# Designing a minibinder against a class I SAM-dependent methyltransferase

Target, a class I SAM-dependent methyltransferase: MNHADHVALIEDGVEGRGGRWADLGSGEGAFTLALADVLGPEAHIVAVDKDSHVLRAIAGRFETRVADFTRPLDLKDLDGVLMANSLHYVRDKEPVLTAVHAMLREGGRLIVVEYGTDRGNAWVPYPFSYQRWETMAARAGFTGTRLLRTVPSHWLGSMYSAVSEAPPHPGRPSGPSRHLPMNGEELGTSP

Starting 64-residue minibinder: MDFDFLKSREGLEELLRAIRRRRAGDPDAPPMSPTIARYARELAGMDEDDLETFEKGHRYRLAR

Structure prediction before any mutation:
Amino acid sequence: MNHADHVALIEDGVEGRGGRWADLGSGEGAFTLALADVLGPEAHIVAVDKDSHVLRAIAGRFETRVADFTRPLDLKDLDGVLMANSLHYVRDKEPVLTAVHAMLREGGRLIVVEYGTDRGNAWVPYPFSYQRWETMAARAGFTGTRLLRTVPSHWLGSMYSAVSEAPPHPGRPSGPSRHLPMNGEELGTSP
Amino acid sequence: MDFDFLKSREGLEELLRAIRRRRAGDPDAPPMSPTIARYARELAGMDEDDLETFEKGHRYRLAR
């Protein structure tokens, strides 16, 4: 894919311009550059990768962090997170998705770009189709998961992009009444 | 097939450089060795995003 193709994969997942985003597992920054075009010059993007070598390609243009995103990152109140071809290296995705949800502000967005297969290989060990992604994202507390785009891949059949939203955090304590009780939640308002 | 030549970052970088030079139509690109040509055929269906994914995945395999 070229730069315009990378932009096309993610642009419909972004609402508005600017904001604070993280690109988790950025590699050499192909999707970091695409994200910057979509968000415009007022955006702040942190590119995170565990390989310091690949981050040198973009260190002059973006804030970079040499870090393992499966470990705690000191990131919070983000408007968005992008994970392009990075989550498929993680077998147990739920802890990572829980951490990403916690990094996002209420209404913040998660965009993934992944191969559209559930059959792994030695180089892409833990891929997930869009259908599996819907289930995993919902389990991790994301809402509104939708498919953005699908493009062919001669290697693995297809790639897709998807967006999900981090919902508002409900008020605590583990109590029944909040500002607006949720139907069907049976928030134990009644003794 | 044996990927022993690809057991190092240098070997992997050599393969990817050879593929990218050929795709760019570089008239000064040297002929691929039989080993490089064999690996390049296995990767012929990969675009640049696929090659980056392969490179990263291959490095993870070497670390194990």

The binder meets the target mainly through its third helix. The site combines an aromatic surface (target Tyr89, Tyr115, Trp123 and Trp155), charged residues (Glu28, Asp49, Lys50 and Asp51) and the target's N-terminal Met1 and His6.

All structures and outcomes here are computed predictions, not measurements. Each step alters the best design so far, called the parent sequence, and every change refers to a binder position.

## Step 1: p.Asp47Leu, p.Phe54Leu, p.Gly57Phe

Relative to the parent sequence, p.Asp47Leu, p.Phe54Leu and p.Gly57Phe are predicted to strongly disfavor complex formation. The variant cannot be placed reliably on the target. In the parent, loop residue Asp47 hydrogen-bonds to the target's Met1 backbone, while in helix 3 Phe54 rests against target Trp123 and Trp155, and Gly57 grazes Tyr89 and Trp123. A lost hydrogen bond or crowding at position 57 could be responsible.

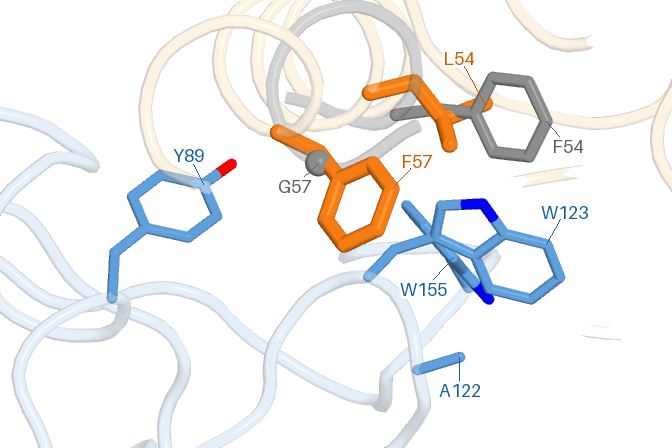
Changes p.Gly57Phe and p.Phe54Leu, with old side chains gray, new ones orange, and target Tyr89, Trp123 and Trp155 blue. Dashes in these pictures mark polar contacts in a single prediction; the text goes by what most predictions agree on, which may be fewer bonds.

## Step 2: p.Asp2Ser, p.Tyr60Arg

For the variant with p.Asp2Ser and p.Tyr60Arg, predicted binding strength grows, and both are carried forward. Loop position 2 has no lasting contact either way. In helix 3, Arg60 keeps the tyrosine's contact with target Tyr89 but brings a positive charge near target Lys50, which hardly explains a gain. A new hydrogen bond from binder Asp50 to target Ser153 may contribute.

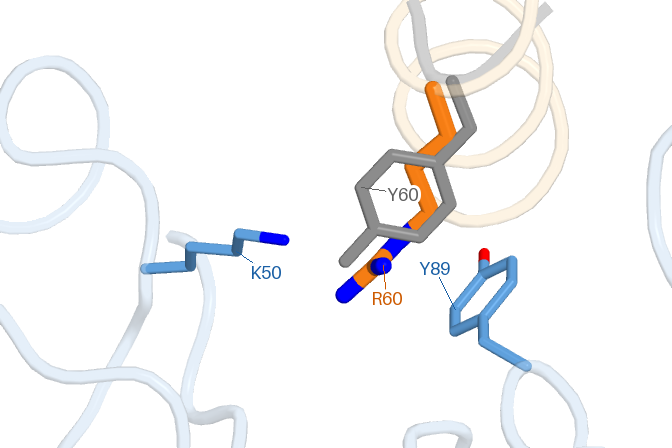
Change p.Tyr60Arg beside target Lys50 and Tyr89.

## Step 3: p.Glu52Asn, p.Arg60Val

Computed for p.Glu52Asn with p.Arg60Val: weaker binding. Both lie in helix 3. Asn52 loses the glutamate's hydrogen bond to the target's Glu28 backbone, and Val60 no longer reaches target Tyr89. The shorter side chains apparently cost more than a new bond between binder Thr53 and target Tyr115 repays.

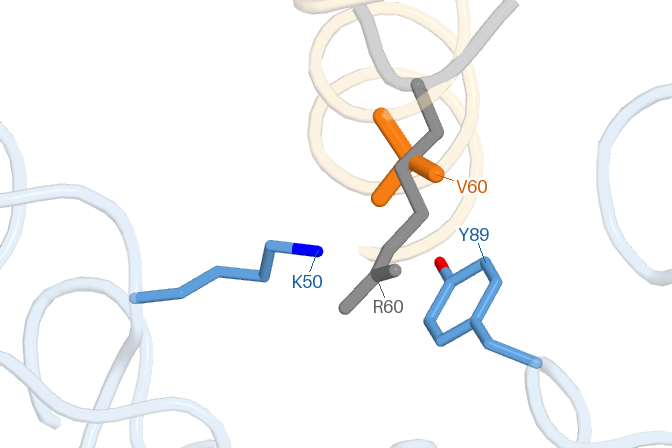
Change p.Arg60Val beside target Lys50 and Tyr89.

## Step 4: p.Met46Leu, p.Asp47Leu, p.Arg60Met

With p.Met46Leu, p.Asp47Leu and p.Arg60Met, the binder is expected to fall far short of the parent sequence. No dependable complex emerges. The parent's loop residue Met46 touches target Trp155, and its Arg60 touches target Tyr89. As in step 1, leucine removes the hydrogen-bonding side chain at position 47, a plausible but unisolated cause.

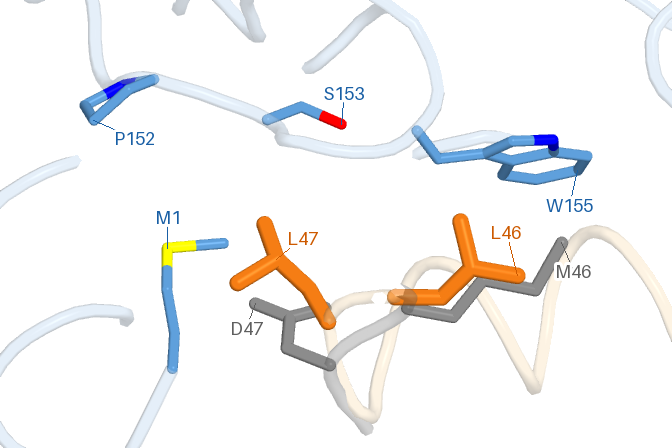
Changes p.Met46Leu and p.Asp47Leu, overlaid on the parent's pose, near target Met1, Ser153 and Trp155.

## Step 5: p.Met46Phe, p.Asp49Tyr

In the variant with p.Met46Phe and p.Asp49Tyr, the modelled interaction is weakened. Phe46 stays against target Trp155. In helix 3, binder Tyr49 gives up the aspartate's hydrogen bonds to target Met1 and His6, bonding instead to the backbone of Pro152 and Ser153. Binder Asp47 shifts from target Met1 to His154. The new contacts seem a poor substitute for the hold on the target's N-terminus.

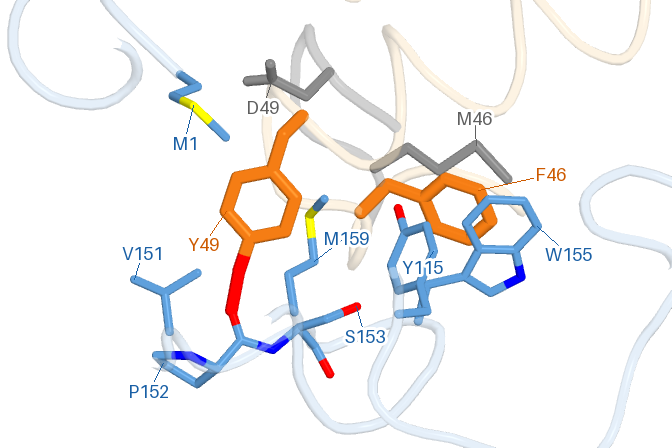
Changes p.Asp49Tyr and p.Met46Phe near target Met1, Pro152, Ser153 and Trp155.

## Step 6: p.Asp50Arg, p.Arg60His

Predicted binding under p.Asp50Arg and p.Arg60His is severely impaired, and the binder's placement becomes uncertain. In the parent's helix 3, Asp50 hydrogen-bonds to target Tyr115 and Ser153 and lies against Trp155. A long, positive arginine probably cannot replace this compact acceptor, although histidine at position 60, next to target Tyr89, may also matter.

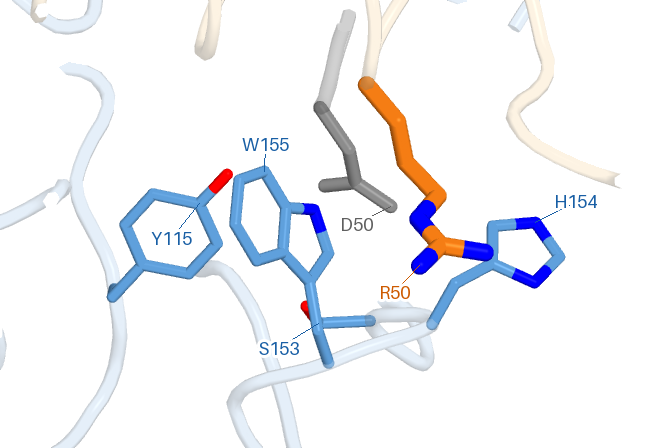
Change p.Asp50Arg among target Tyr115, Ser153, His154 and Trp155.

## Step 7: p.Asp49Glu, p.Phe54Ile

Compared with the parent sequence, p.Asp49Glu with p.Phe54Ile is predicted to greatly disfavor complex formation. Without a trustworthy structure, the reasons are tentative. Glutamate keeps the charge but may be too long for the bonds to target Met1 and His6. Isoleucine, branched close to the backbone, may fit poorly against target Trp123 and Trp155.

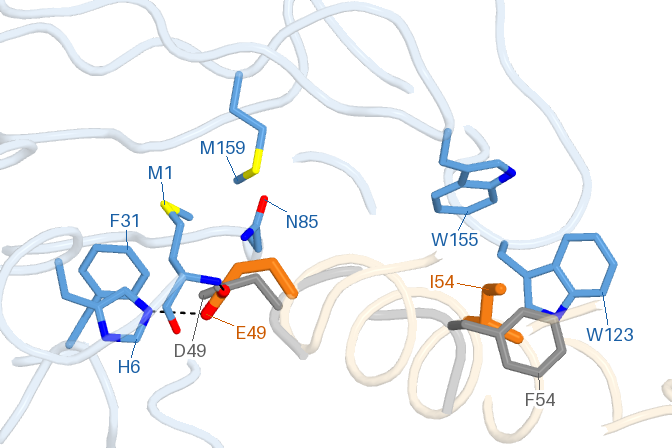
Changes p.Asp49Glu and p.Phe54Ile near target Met1, His6, Trp123 and Trp155.

## Step 8: p.Leu6Phe, p.Phe54Leu, p.His58Val

With p.Leu6Phe, p.Phe54Leu and p.His58Val, computed binding strength grows, and all three join the parent sequence. Leu54 retains contact with target Trp123 and Trp155. In helix 3, Val58 still lies against Trp123 without the histidine's hydrogen bond, while loop residue Phe6 now brushes that ring.

Helix 1 also engages: binder Leu12 and Leu15 meet target Trp123, and Arg23 pairs with target Glu28, although salt bridges to target Asp51 disappear. Fuller nonpolar burial of Trp123 is a likely explanation.

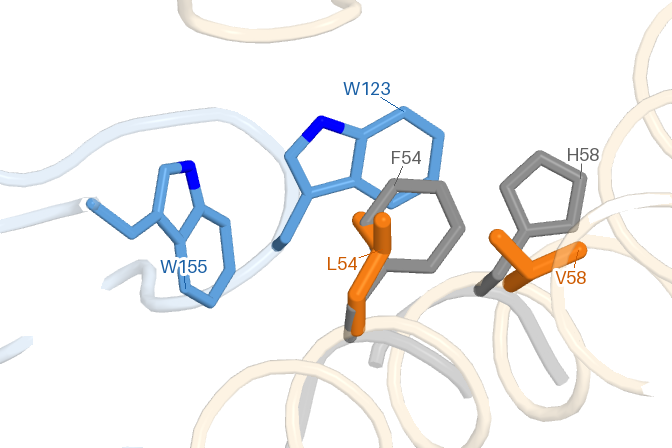
Changes p.Phe54Leu and p.His58Val beside target Trp123 and Trp155.

## Step 9: p.Arg60Phe, p.Arg61Val

Computed for p.Arg60Phe with p.Arg61Val: essentially unaltered binding, so the parent sequence stays. Near the end of helix 3, Phe60 keeps the contact with target Tyr89, and Val61 the contact with target Trp123. Packing may matter more than charge at these positions.

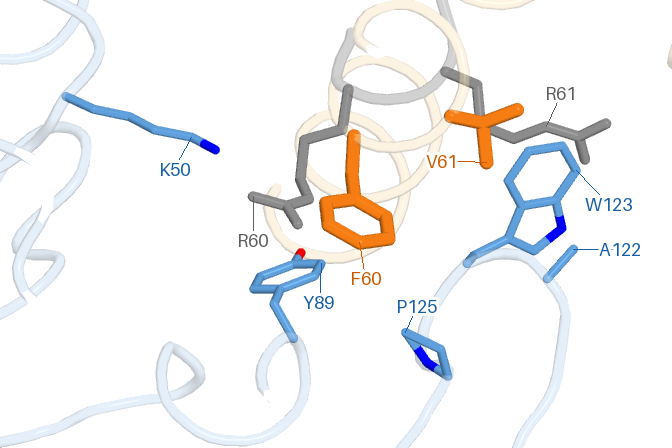
Changes p.Arg60Phe and p.Arg61Val near target Lys50, Tyr89 and Trp123.

## Step 10: p.Glu48Asp, p.Asp50Trp, p.Lys56Val

A binder carrying p.Glu48Asp, p.Asp50Trp and p.Lys56Val is expected to underperform the parent sequence by a wide margin. All are in helix 3, where position 48 has little contact to lose. Trp50 lies against target Tyr115, Val124, Trp155 and Leu156 but forfeits the hydrogen bonds to Tyr115 and Ser153. Val56 still touches target Tyr89 but loses the salt bridge to target Asp49. Nonpolar contact apparently cannot replace these polar pairings.

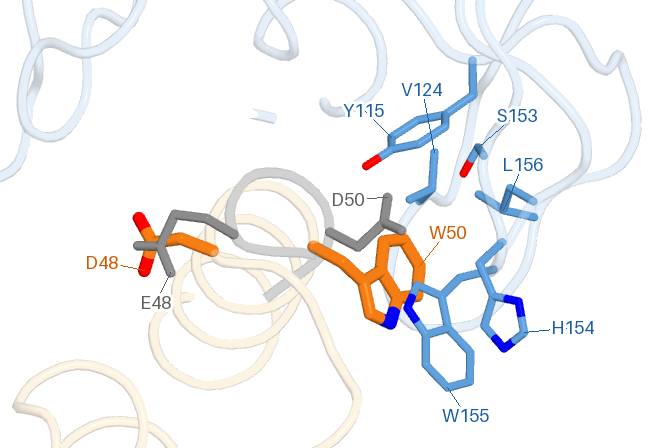
Changes p.Asp50Trp and p.Glu48Asp with target Tyr115, Ser153 and Trp155.

## Step 11: p.Ala18Leu, p.Gly45Lys

With p.Ala18Leu and p.Gly45Lys, the predicted interaction is strengthened, and both are kept. Position 18 in helix 1 makes no stable contact before or after. In helix 2, Lys45 lies against target His154, which glycine scarcely reaches, and binder Phe3 gains contact with target Trp155. This added packing may explain the gain, though neither change is tested alone.

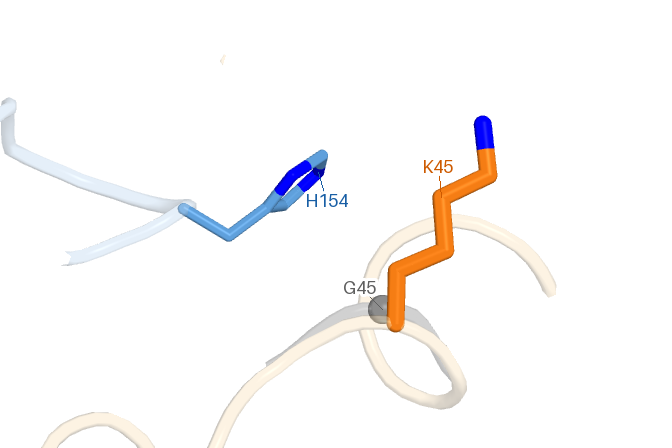
Change p.Gly45Lys beside target His154.

## Step 12: p.Met46Phe, p.Asp47Thr, p.Lys56Leu

Modelled binding under p.Met46Phe, p.Asp47Thr and p.Lys56Leu is impaired. Phe46 touches target His154 as well as Trp155, but Thr47 loses the hydrogen bond to target Met1. Leu56 remains against target Tyr89 yet cannot pair with target Asp49. Again, lost polar contacts seem to outweigh extra packing.

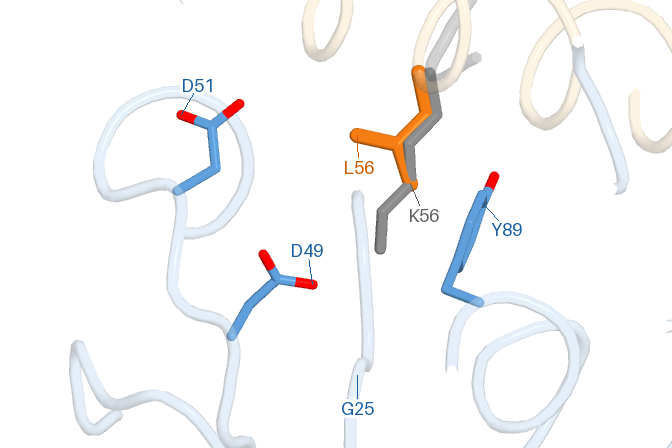
Change p.Lys56Leu near target Asp49, Asp51 and Tyr89.

## Step 13: p.Phe3Tyr, p.Lys45Gly, p.Leu54Phe

Relative to the parent sequence, p.Phe3Tyr, p.Lys45Gly and p.Leu54Phe are predicted to strongly disfavor complex formation. Loop residue 3 leaves target Trp123 and Trp155, and Gly45 surrenders the packing against target His154. Phe54 still meets both tryptophans, but binder Arg23 loses its salt bridge to target Glu28. Any of these changes could contribute.

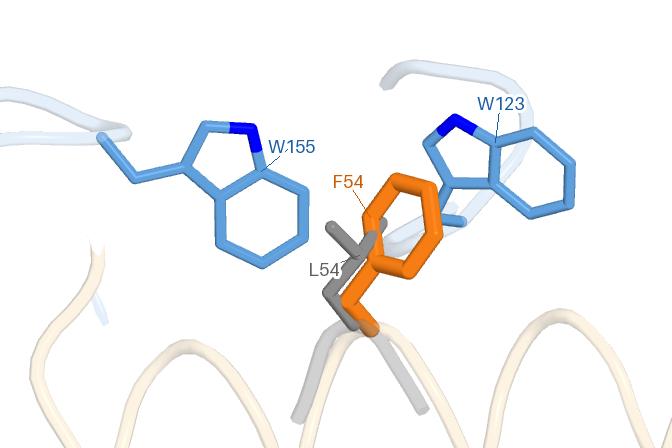
Change p.Leu54Phe beside target Trp123 and Trp155.

## Step 14: p.Glu52Arg, p.Gly57Val

For p.Glu52Arg with p.Gly57Val, predicted binding strength shrinks sharply. Arg52 exchanges a hydrogen bond to the target's Glu28 backbone for a salt bridge with its side chain. Val57 presses against target Tyr89 and Trp123, and binder Arg60 loses contact with Tyr89. Glycine may be what lets helix 3 sit close to these rings.

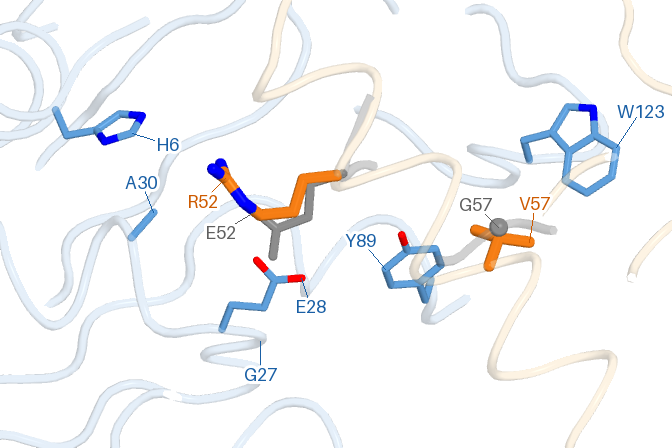
Changes p.Glu52Arg and p.Gly57Val near target Glu28, Tyr89 and Trp123.

## Step 15: p.Glu52Arg, p.Lys56Arg

Computed for p.Glu52Arg with p.Lys56Arg: about the same binding, and neither is adopted. Arg52 again pairs with target Glu28, while Arg56 preserves the lysine's contacts with target Asp49 and Tyr89. Because Arg52 is tolerated here, Val57 is the likelier cause of the loss in step 14.

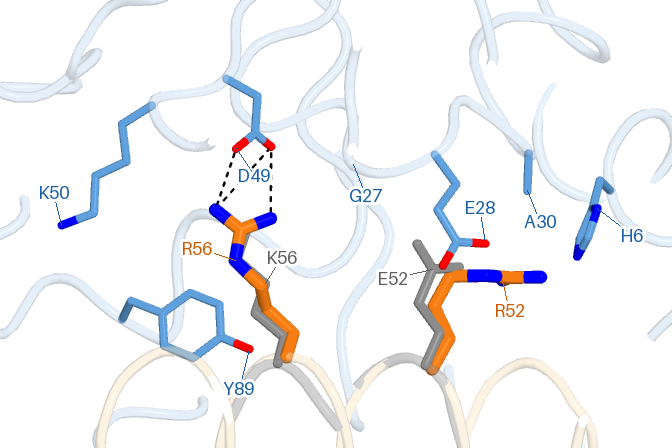
Changes p.Lys56Arg and p.Glu52Arg near target Glu28, Asp49 and Tyr89.

## Step 16: p.Lys7Arg, p.Lys56Arg

With p.Lys7Arg and p.Lys56Arg, the binder is expected to track the parent sequence closely, and the parent stands. Loop position 7 has no persistent contact either way. Arg56 no longer rests on target Tyr89 but keeps the salt bridge to target Asp49, suggesting that charge is this position's main contribution.

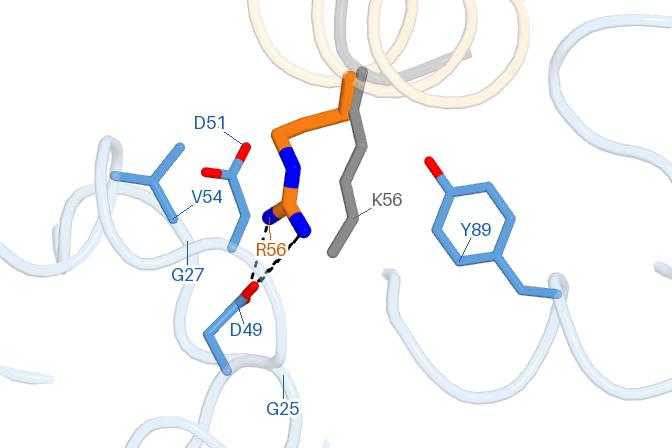
Change p.Lys56Arg near target Asp49, Asp51 and Tyr89.

## Step 17: p.Phe3Tyr, p.Leu54Phe, p.Arg61Tyr

In the variant with p.Phe3Tyr, p.Leu54Phe and p.Arg61Tyr, the modelled interaction is greatly weakened. Tyr3 moves from the target's tryptophans to Asn121 and Ala122, while Phe54 stays against both rings. Tyr61 keeps target Trp123 and adds a bond to the Ala122 backbone, but binder Lys45 loses target His154. Tyr3 and Phe54 also appear together in step 13, so the added hydroxyl, the larger residue at 54, or both may upset the nonpolar cluster.

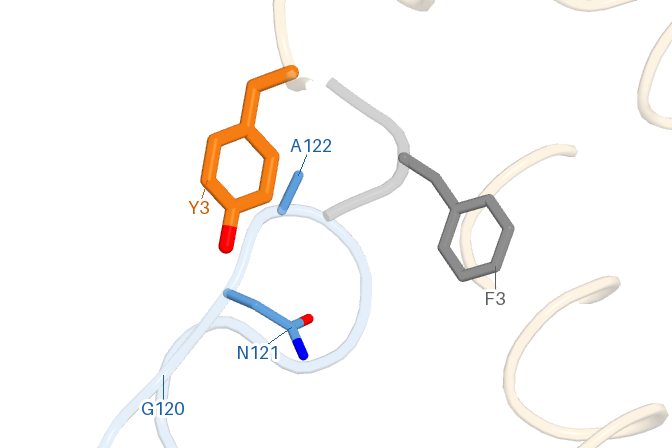
Change p.Phe3Tyr, with the parent overlaid on the new pose, near target Gly120, Asn121 and Ala122.

## The resulting design

The best design is the one from step 11: MSFDFFKSREGLEELLRLIRRRRAGDPDAPPMSPTIARYARELAKMDEDDLETLEKGVRRRLAR

It carries p.Asp2Ser, p.Leu6Phe, p.Ala18Leu, p.Gly45Lys, p.Phe54Leu, p.His58Val and p.Tyr60Arg. Its interface is modelled with confidence, and its predicted binding is far better than the starting design's.

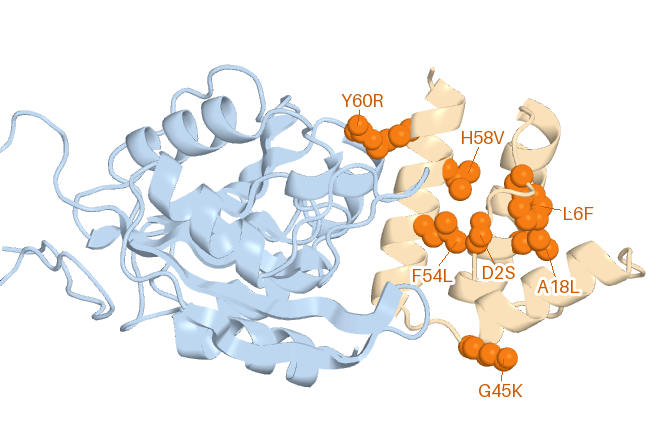
The final complex, with the target pale blue, the binder pale orange and side chains that differ from the start as orange spheres.

## What this target wants from a binder

The predictions favor nonpolar cover for target Trp123 and Trp155, supplied by binder Phe3, Leu12, Leu15, Met46, Leu54 and Val58, with Lys45 reaching the neighboring target His154.

They also favor well-placed polar anchors: binder aspartates at 47 and 49 for the target's N-terminus, Asp50 for target Tyr115 and Ser153, and lysine or arginine at 56 for target Asp49. Binder Thr53 bonds to target Tyr115 and Arg23 pairs with target Glu28, though neither is varied. Binder positions 52, 60 and 61 appear more tolerant, provided they still reach target Glu28, Tyr89 and Trp123, respectively.

The predictions disfavor replacing the anchoring aspartates, removing the charge at 56, adding bulk at Gly57, and combining Tyr3 with Phe54. Because the changes come in groups, each preference remains an inference.